Fitting a minibinder to the helices of FliJ

A helical protein surface that mixes greasy, polar and charged side chains poses a chemical problem: a binder must cover the nonpolar parts without stranding polar groups away from water. Here that surface belongs to the flagellar export protein FliJ from Thiomicrorhabdus, and its partner is a 71-residue minibinder.

Target sequence: MSSRIQKIQTLVDLAEIEEGKSAKTFAELQSQYKHHLQQLEMLNAYVNEYAQANVSKGQAVSPIQILSTQAFVSKLQHAIQAESDKTDELLNLTERSREVWMEKRTRLNALKKLLAKLIQDRQARIDKQEQRFLDELSGQSFHKNSEENNGF

Starting binder: MTEEDKKLVAKLEKLLEKLKDPQYENFATITEILMQMIKNAPPDSPHAKRGRKYGKAHLKSVTAHVKLLEQ

Structure prediction before any mutation:
């Protein structure tokens, strides 16, 4: 019985380490995902502002501005695509790491519940043995006191 | 370029030096784009104004993110 409690305690300790590692991995990936998503949103906001400004002006621009605009927009669109790909990758990794973490957490909680029950059952057996001992002592003490009190 | 633009570009150049690891390739590309917006357009142009706006936001965001990863 104590050997089984000791074995389950060891499994709880290992599961806590695994749950902790998986929780950290999930949190790190979630943070990276959020940051790259914010960068993607910034790039998209810039493209929209740039498109609106060009339509509003409707004016001829200098040759230098035209060259910068065309080359720059192409470079910006490439960056948007790269950031979108990275965001999709991180979303998938984050979702998978969340599933791993939830599995580790479920295992840890199940093992803790089993350990608590084994300890509770052991304590209940100890309490029953103590009560039986006290009941025997009271009966033996009553019998002994009764013999002595006949003199009184 | 204004003196403020020169200071911002210098900060973005320093950030770019920290972004040489391939894991930062996207950040490095965006950093170069923003520097080009500031350097290659008249300071009062809408192009340069957007470059400054997004350059400052980018500098703050990416610097914080790189610091977090290096801890």
């Amino acid at each position: 019985m104590s050997s089984r409690i000791q074995k389950i305690q060891t499994l709880v300790d290992l599961a806590e380490i695994e749950e902790g590692k998986s929780a950290k991995t999930f949190a790190e990936l979630q943070s990276q995902y959020k940051h790259h998503l914010q960068q993607l949103e910034m790039l998209n906001a810039y493209v929209n502002e740039y498109a609106q400004a060009n339509v509003s002006k409707g004016q001829a621009v200098s040759p230098i501005q035209i060259l910068s605009t065309q080359a720059f927009v192409s470079k910006l669109q490439h960056a948007i695509q790269a950031e979108s790909d990275k965001t999709d990758e991180l979303l998938n990794l984050t979702e998978r790491s969340r599933e791993v973490w939830m599995e580790k957490r479920t295992r840890l909680n199940a093992l803790k519940k089993l350990l608590a029950k084994l300890i509770q059952d052991r304590q209940a057996r100890i309490d029953k043995q103590e009560q039986r001992f006290l009941d025997e002592l009271s009966g033996q003490s009553f019998h002994k006191n009764s013999e002595e009190n006949n003199g009184f | 370029m204004t003196e403020e633009d020169k200071k911002l570009v210098a900060k973005l150049e320093k950030l770019l030096e920290k972004l040489k690891d391939p894991q930062y390739e996207n950040f490095a590309t965006i950093t170069e784009i923003l520097m080009q917006m500031i350097k290659n357009a008249p300071p009062d142009s809408p192009h340069a104004k957007r470059g400054r706006k997004y350059g400052k936001a980018h500098l703050k965001s990416v610097t914080a993110h790189v610091k977090l990863l290096e801890q």

Every structure and outcome here comes from computer prediction, with nothing measured at the bench. Each candidate makes its substitutions in the template, meaning the best binder so far.

1. Q: What does M37R/Y54L, in binder helices 2 and 3, do to the starting design? A: Predicted affinity is lower. One substitution adds a charge and the other removes an aromatic ring, but neither design can be placed reliably on FliJ, so contacts cannot tell us which matters.

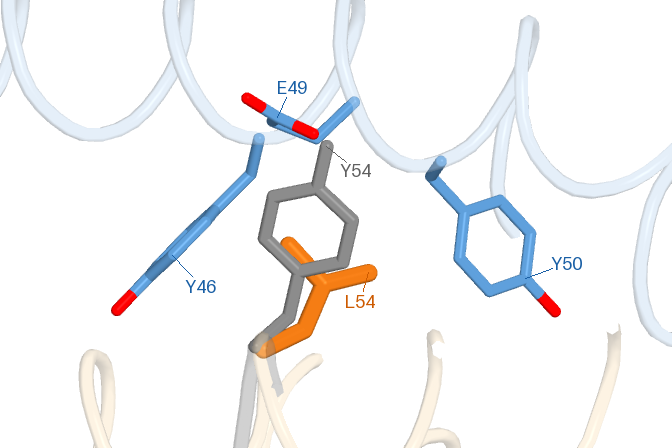
Y54L near target Y46, E49 and Y50, with the old binder laid onto the new pose (old side chain gray, new orange, target residues blue). Here and below, any dashes link polar atoms that lie close in one sampled model; the discussion ignores those that don't recur across predictions.

2. Q: How does H58F in helix 3 fare? A: It lowers predicted affinity. Phenylalanine lacks histidine's hydrogen-bonding nitrogens, but with the binding mode uncertain before and after, the cause stays open.

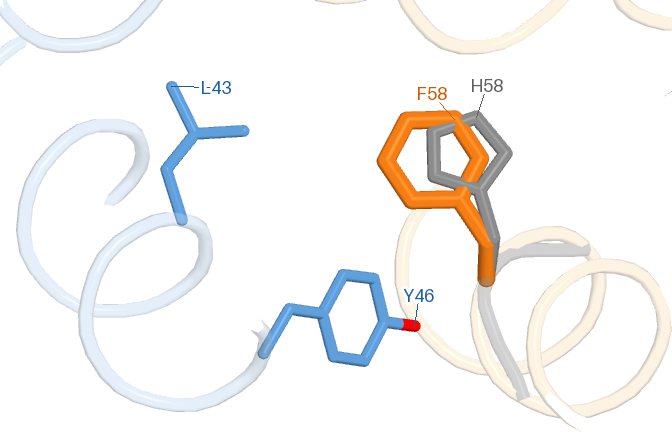
H58F near target L43 and Y46, with the old binder laid onto the new pose.

3. Q: What about A57Q, next door in helix 3? A: Predicted affinity is higher, and this candidate becomes the template. The binder now takes a defined position, in which Q57 just grazes target M42. So faint a contact does not by itself explain the gain.

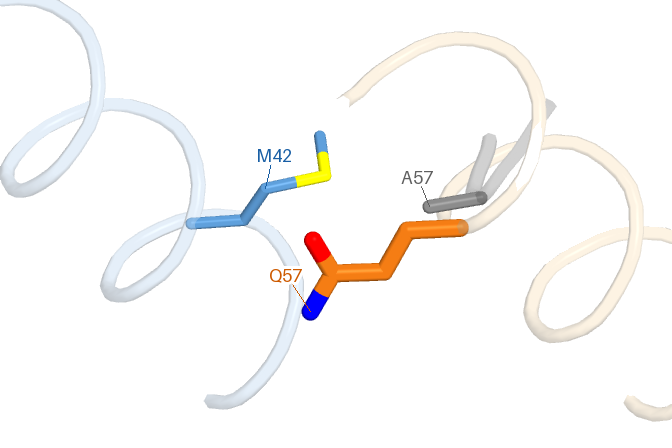
A57Q beside target M42.

4. Q: What follows from S61H, one turn along helix 3? A: Predicted affinity falls. The small serine sits lightly against target H35, Q38 and Q39, whereas the histidine version has no dependable placement. A ring may be too bulky for this polar spot.

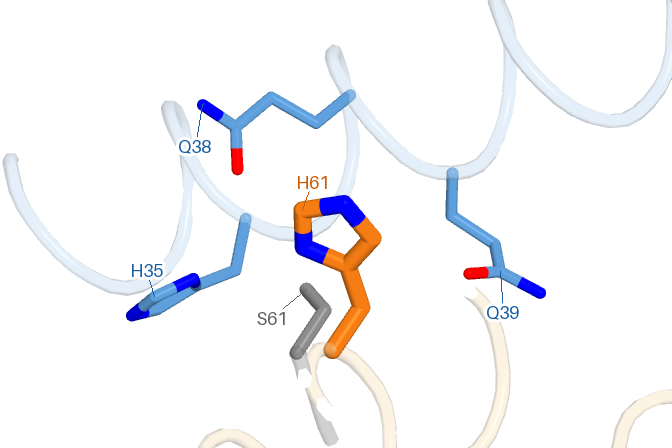
S61H with target H35, Q38 and Q39.

5. Q: How does L68R, near the end of helix 3, compare? A: Its predicted affinity is lower than the template's. Leucine only brushes target S31, yet with a long, charged arginine the docking becomes uncertain. That marginal contact offers little explanation.

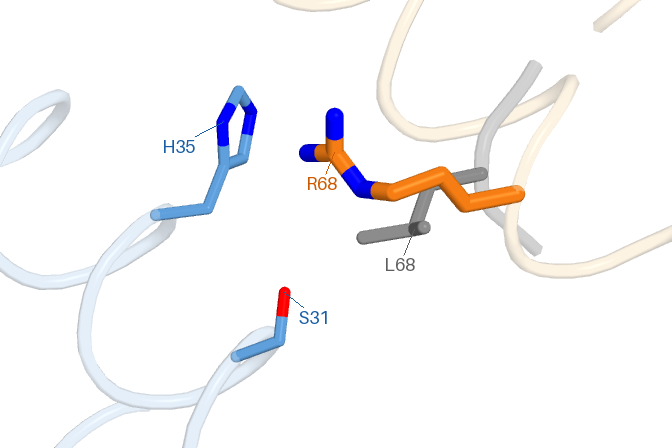
L68R with target S31 and H35.

6. Q: What does Y54L do on its own? A: It gives lower predicted affinity. The tyrosine rests against target M42 and Y46 and hydrogen-bonds to target E49. Leucine has neither the broad ring nor a polar group, which may be why the binder loses its defined position.

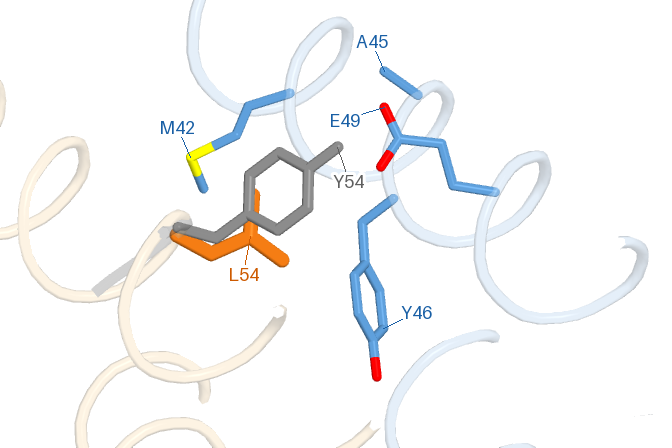
Y54L laid onto the template's pose, with target M42, A45, Y46 and E49.

7. Q: What is the effect of R50Y in helix 3? A: Predicted affinity goes down. Arginine lies against target Y46; tyrosine keeps that contact and adds packing and a hydrogen bond with target E49. Elsewhere, however, binder F27 loses its contact with target Q39. That loss, or the removal of a positive charge near the glutamate, may outweigh the local gains.

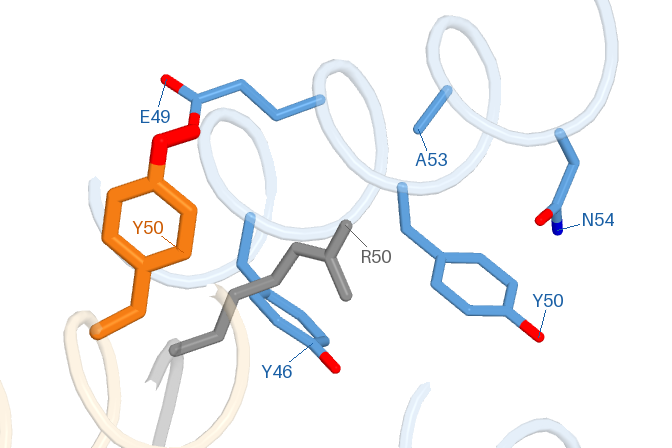
R50Y with target Y46, E49 and Y50.

8. Q: Where does V62M/H65M, late in helix 3, leave the design? A: At far lower predicted affinity. In the template, V62 skims target Q39 and H65 sits against target Q32 and H35. With both methionines, no reliable arrangement emerges. This polar stretch may suit them poorly, though their effects cannot be separated.

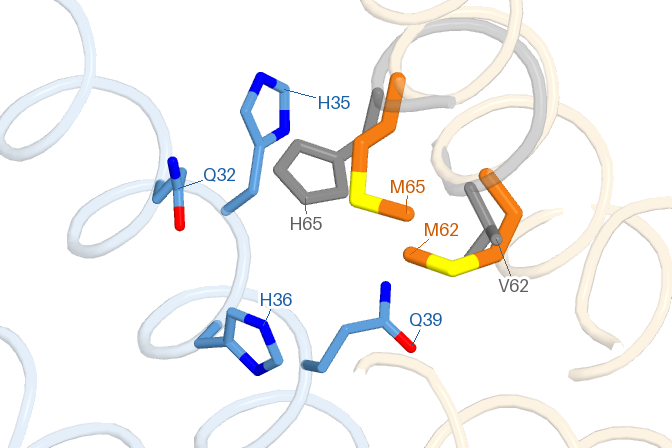
V62M/H65M laid onto the template's pose, with target Q32, H35, H36 and Q39.

9. Q: What happens with Y54F, which removes the tyrosine's hydroxyl? A: Predicted affinity is far lower, and the binder's placement becomes doubtful. Phenylalanine could in principle still cover target M42 and Y46, but it cannot hydrogen-bond to target E49. In this template, a purely nonpolar side chain appears insufficient here.

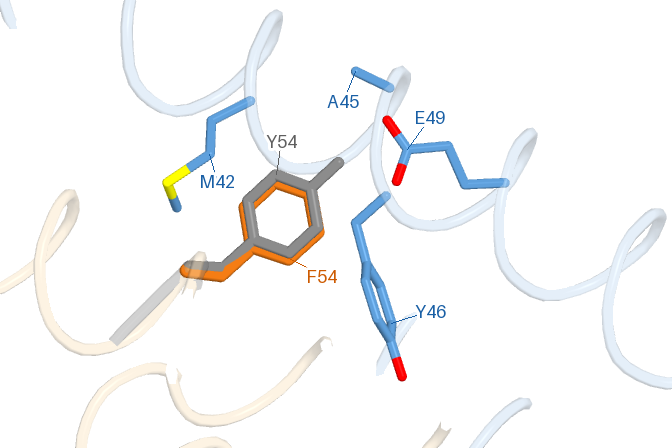
Y54F laid onto the template's pose, with target M42, A45, Y46 and E49.

10. Q: How does F27D/Q36E, which puts two acids on helix 2, turn out? A: Predicted affinity is far higher, and both substitutions enter the template. F27 lay against target H36 and Q39; D27 instead contacts and hydrogen-bonds to target H35, despite the nearby negative charge of target E83. Position 36 trades packing against target F72 for a salt bridge with target K75. Both new pairings make chemical sense, but neither can take the credit alone.

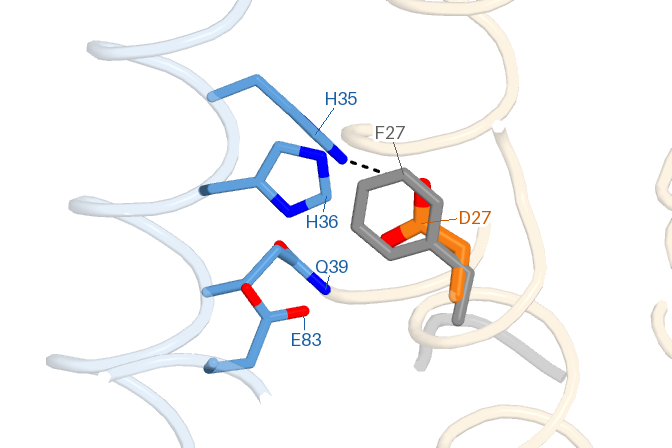
F27D with target H35, H36, Q39 and E83.

11. Q: What does the larger ring of Y54W bring? A: Predicted affinity is about the same, so Y54 stays. Tryptophan keeps the packing against target Y46 and E49, exchanges target M42 for Y50, and loses the hydrogen bond. Elsewhere, binder N26, H47 and R50 gain contacts while binder I33 loses one. The bond to E49 is thus dispensable here, perhaps because the broader ring and these shifts compensate.

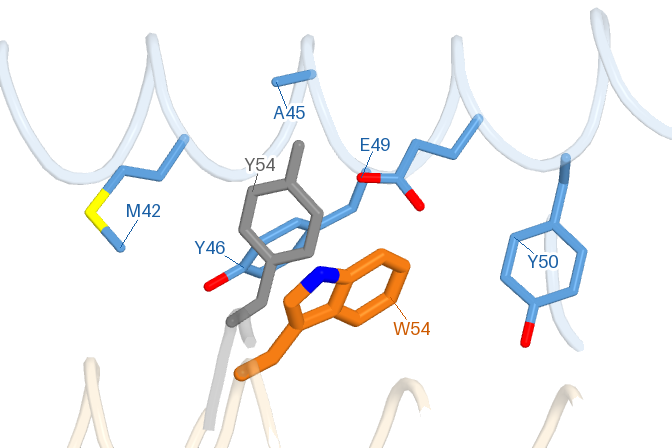
Y54W with target M42, Y46, E49 and Y50.

12. Q: And E36W, in helix 2? A: It leaves predicted affinity essentially unchanged, and E36 is retained. The salt bridge with target K75 gives way to packing against target F72. Binder N26 also gains a hydrogen bond to target E83, while binder I33 leaves target L76. Aromatic contact may roughly replace the charge pair.

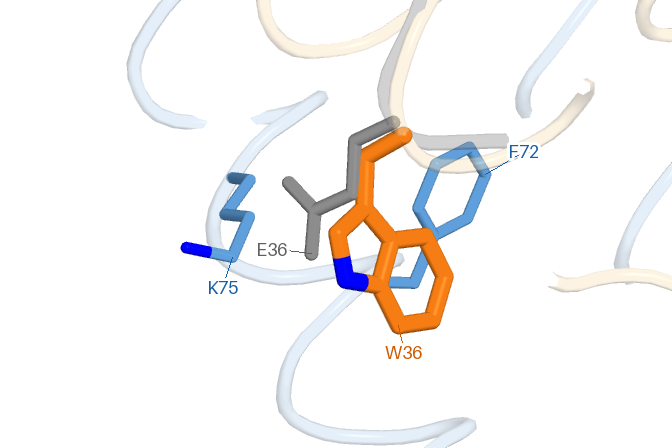
E36W with target F72 and K75.

13. Q: What comes of D27P/Y54F? A: Predicted affinity drops steeply, and the complex is no longer well defined. The pair removes the groups that hydrogen-bond to target H35 and E49. Y54F was damaging alone in an earlier template and could explain the result, so proline's share is unknown.

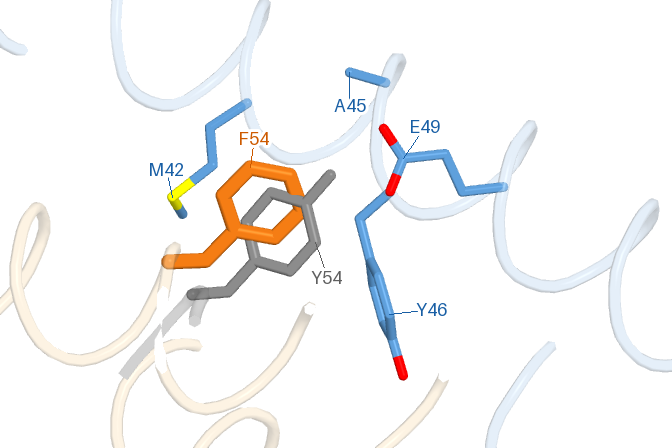
Y54F with target M42, A45, Y46 and E49.

14. Q: How does K53N in helix 3 perform? A: Predicted affinity holds level, and the template keeps lysine. Neither side chain makes a lasting contact with FliJ in these models, which fits the lack of effect.

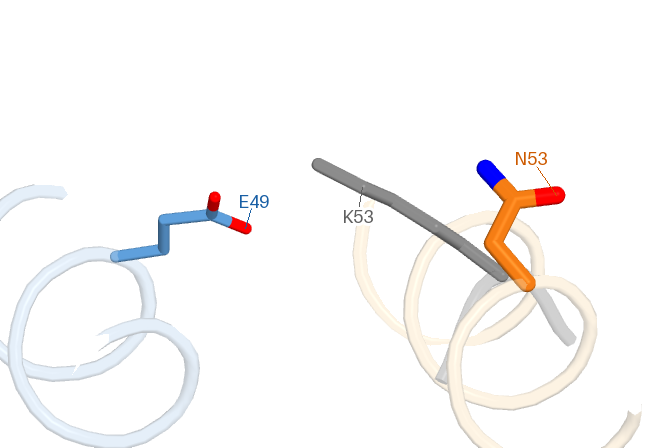
K53N near target E49.

15. Q: What about N26L/K53N, spanning helices 2 and 3? A: There is no appreciable change in predicted affinity, and neither is adopted. Leucine loses the asparagine's hydrogen bond to the backbone of target A82 but still lies against target A82 and E83. Position 53 remains unengaged. Binder N40 picks up target I66, while binder D27 loses its packing with target H35.

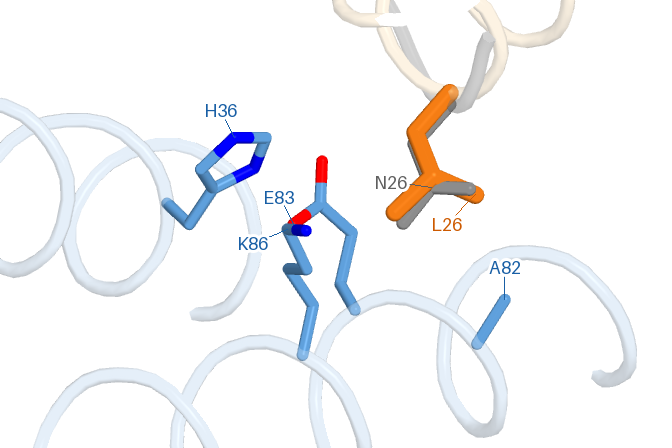
N26L with target H36, A82, E83 and K86.

16. Q: What does N26L do by itself? A: It roughly matches the template in predicted affinity, so N26 remains. Leucine covers target A82 and E83 and also reaches target K86. The added packing may offset the missing hydrogen bond.

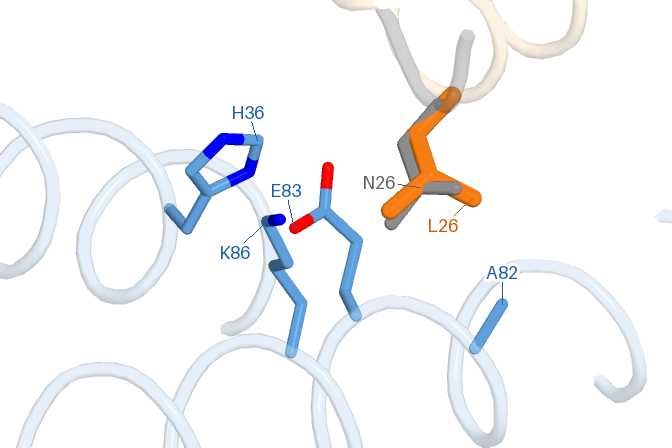
N26L beside target A82, E83 and K86.

17. Q: What results from M37P in helix 2? A: Predicted affinity is higher, and proline is carried forward. Methionine touched target Y50 and F72, while proline touches only F72. Binder H47 now hydrogen-bonds to target Y50, binder N26 bonds to target E83, and binder E36 packs against target K75, although binder I33 loses target L76. Proline often disrupts helices, but here its compact ring or a backbone adjustment may let other residues settle more closely.

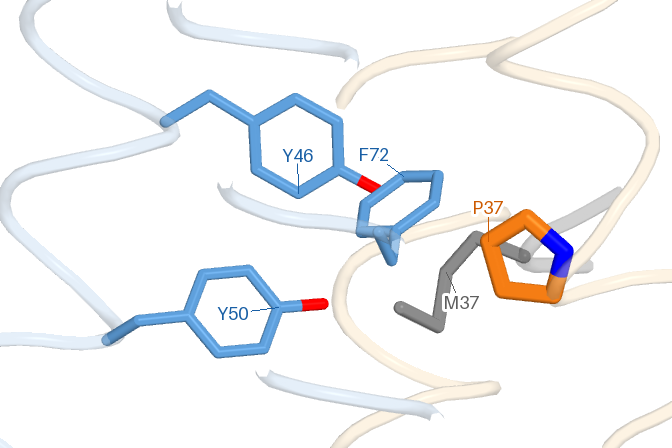
M37P with target Y46, Y50 and F72.

18. Q: How does I33W, a turn earlier in helix 2, compare? A: Predicted affinity is similar, and the template stands. Isoleucine contacts target F72 and K75; tryptophan contacts target K75, H78 and A79. Binder I30, Q57 and V62 also gain contacts, a reminder that more touching need not improve predicted binding.

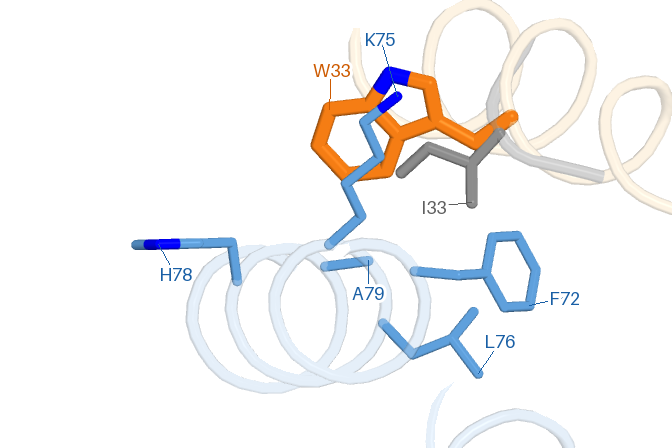
I33W with target F72, K75, H78 and A79.

19. Q: What does I30T in helix 2 do? A: Predicted affinity stays about where it was, and I30 is kept. Isoleucine rests against target L43 and E83, whereas the smaller threonine only grazes target Q39, M42, L43 and A79. Binder Q57 gains packing with target M42 as binder N26 loses its bond to target E83, so the changes may cancel.

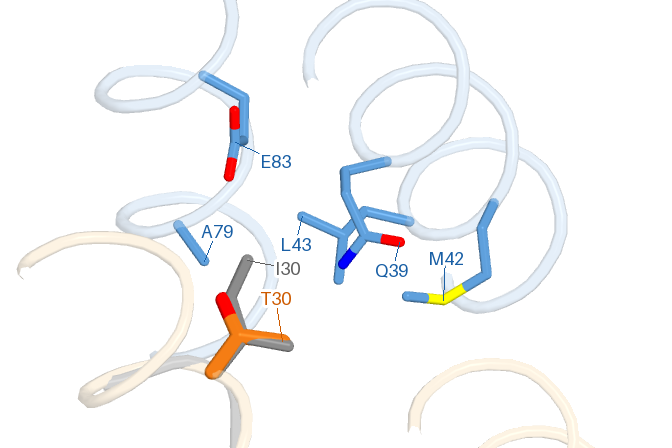
I30T with target Q39, M42, L43, A79 and E83.

The best design is candidate 17, which carries F27D/Q36E/M37P/A57Q. Its predicted affinity is far higher than the starting binder's, and its interface is modelled with confidence.

Final binder: MTEEDKKLVAKLEKLLEKLKDPQYENDATITEILMEPIKNAPPDSPHAKRGRKYGKQHLKSVTAHVKLLEQ

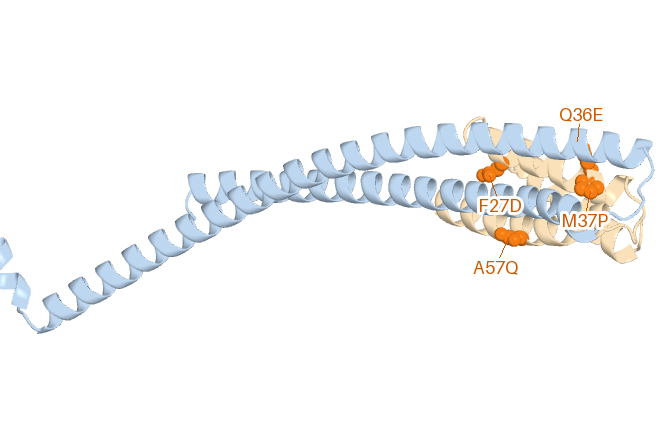
The final complex, with FliJ pale blue, the binder pale orange and the side chains that differ from the start as orange spheres.

On helix 3, the predictions favor an aromatic ring bearing a polar group at binder position 54, set against target Y46 and E49. Tyrosine or tryptophan serves, while leucine and phenylalanine are best avoided. In the final model, binder R50 and K53 both form salt bridges with target E49, though K53 was replaceable earlier, and binder H47 bonds to target Y50. Further along, polar side chains meet polar partners: binder H58 with target Q39, binder S61 with target Q38, and binder H65 with target Q32 and H35. Glutamine is preferred to alanine at binder position 57, and R50Y, H58F, S61H, L68R and the pair V62M/H65M are disfavored.

On helix 2, the predictions favor binder D27 and E36 taken together, facing target H35 and K75, along with binder P37 against target F72. Tryptophan does about as well as glutamate at position 36. Binder I30, I33 and L34 supply nonpolar packing, and positions 26, 30 and 33 each tolerate the one alternative tried. Overall, the models favor keeping hydrogen-bonding and charged partners around the target's aromatic patch, and give no reason to add hydrophobic bulk for its own sake.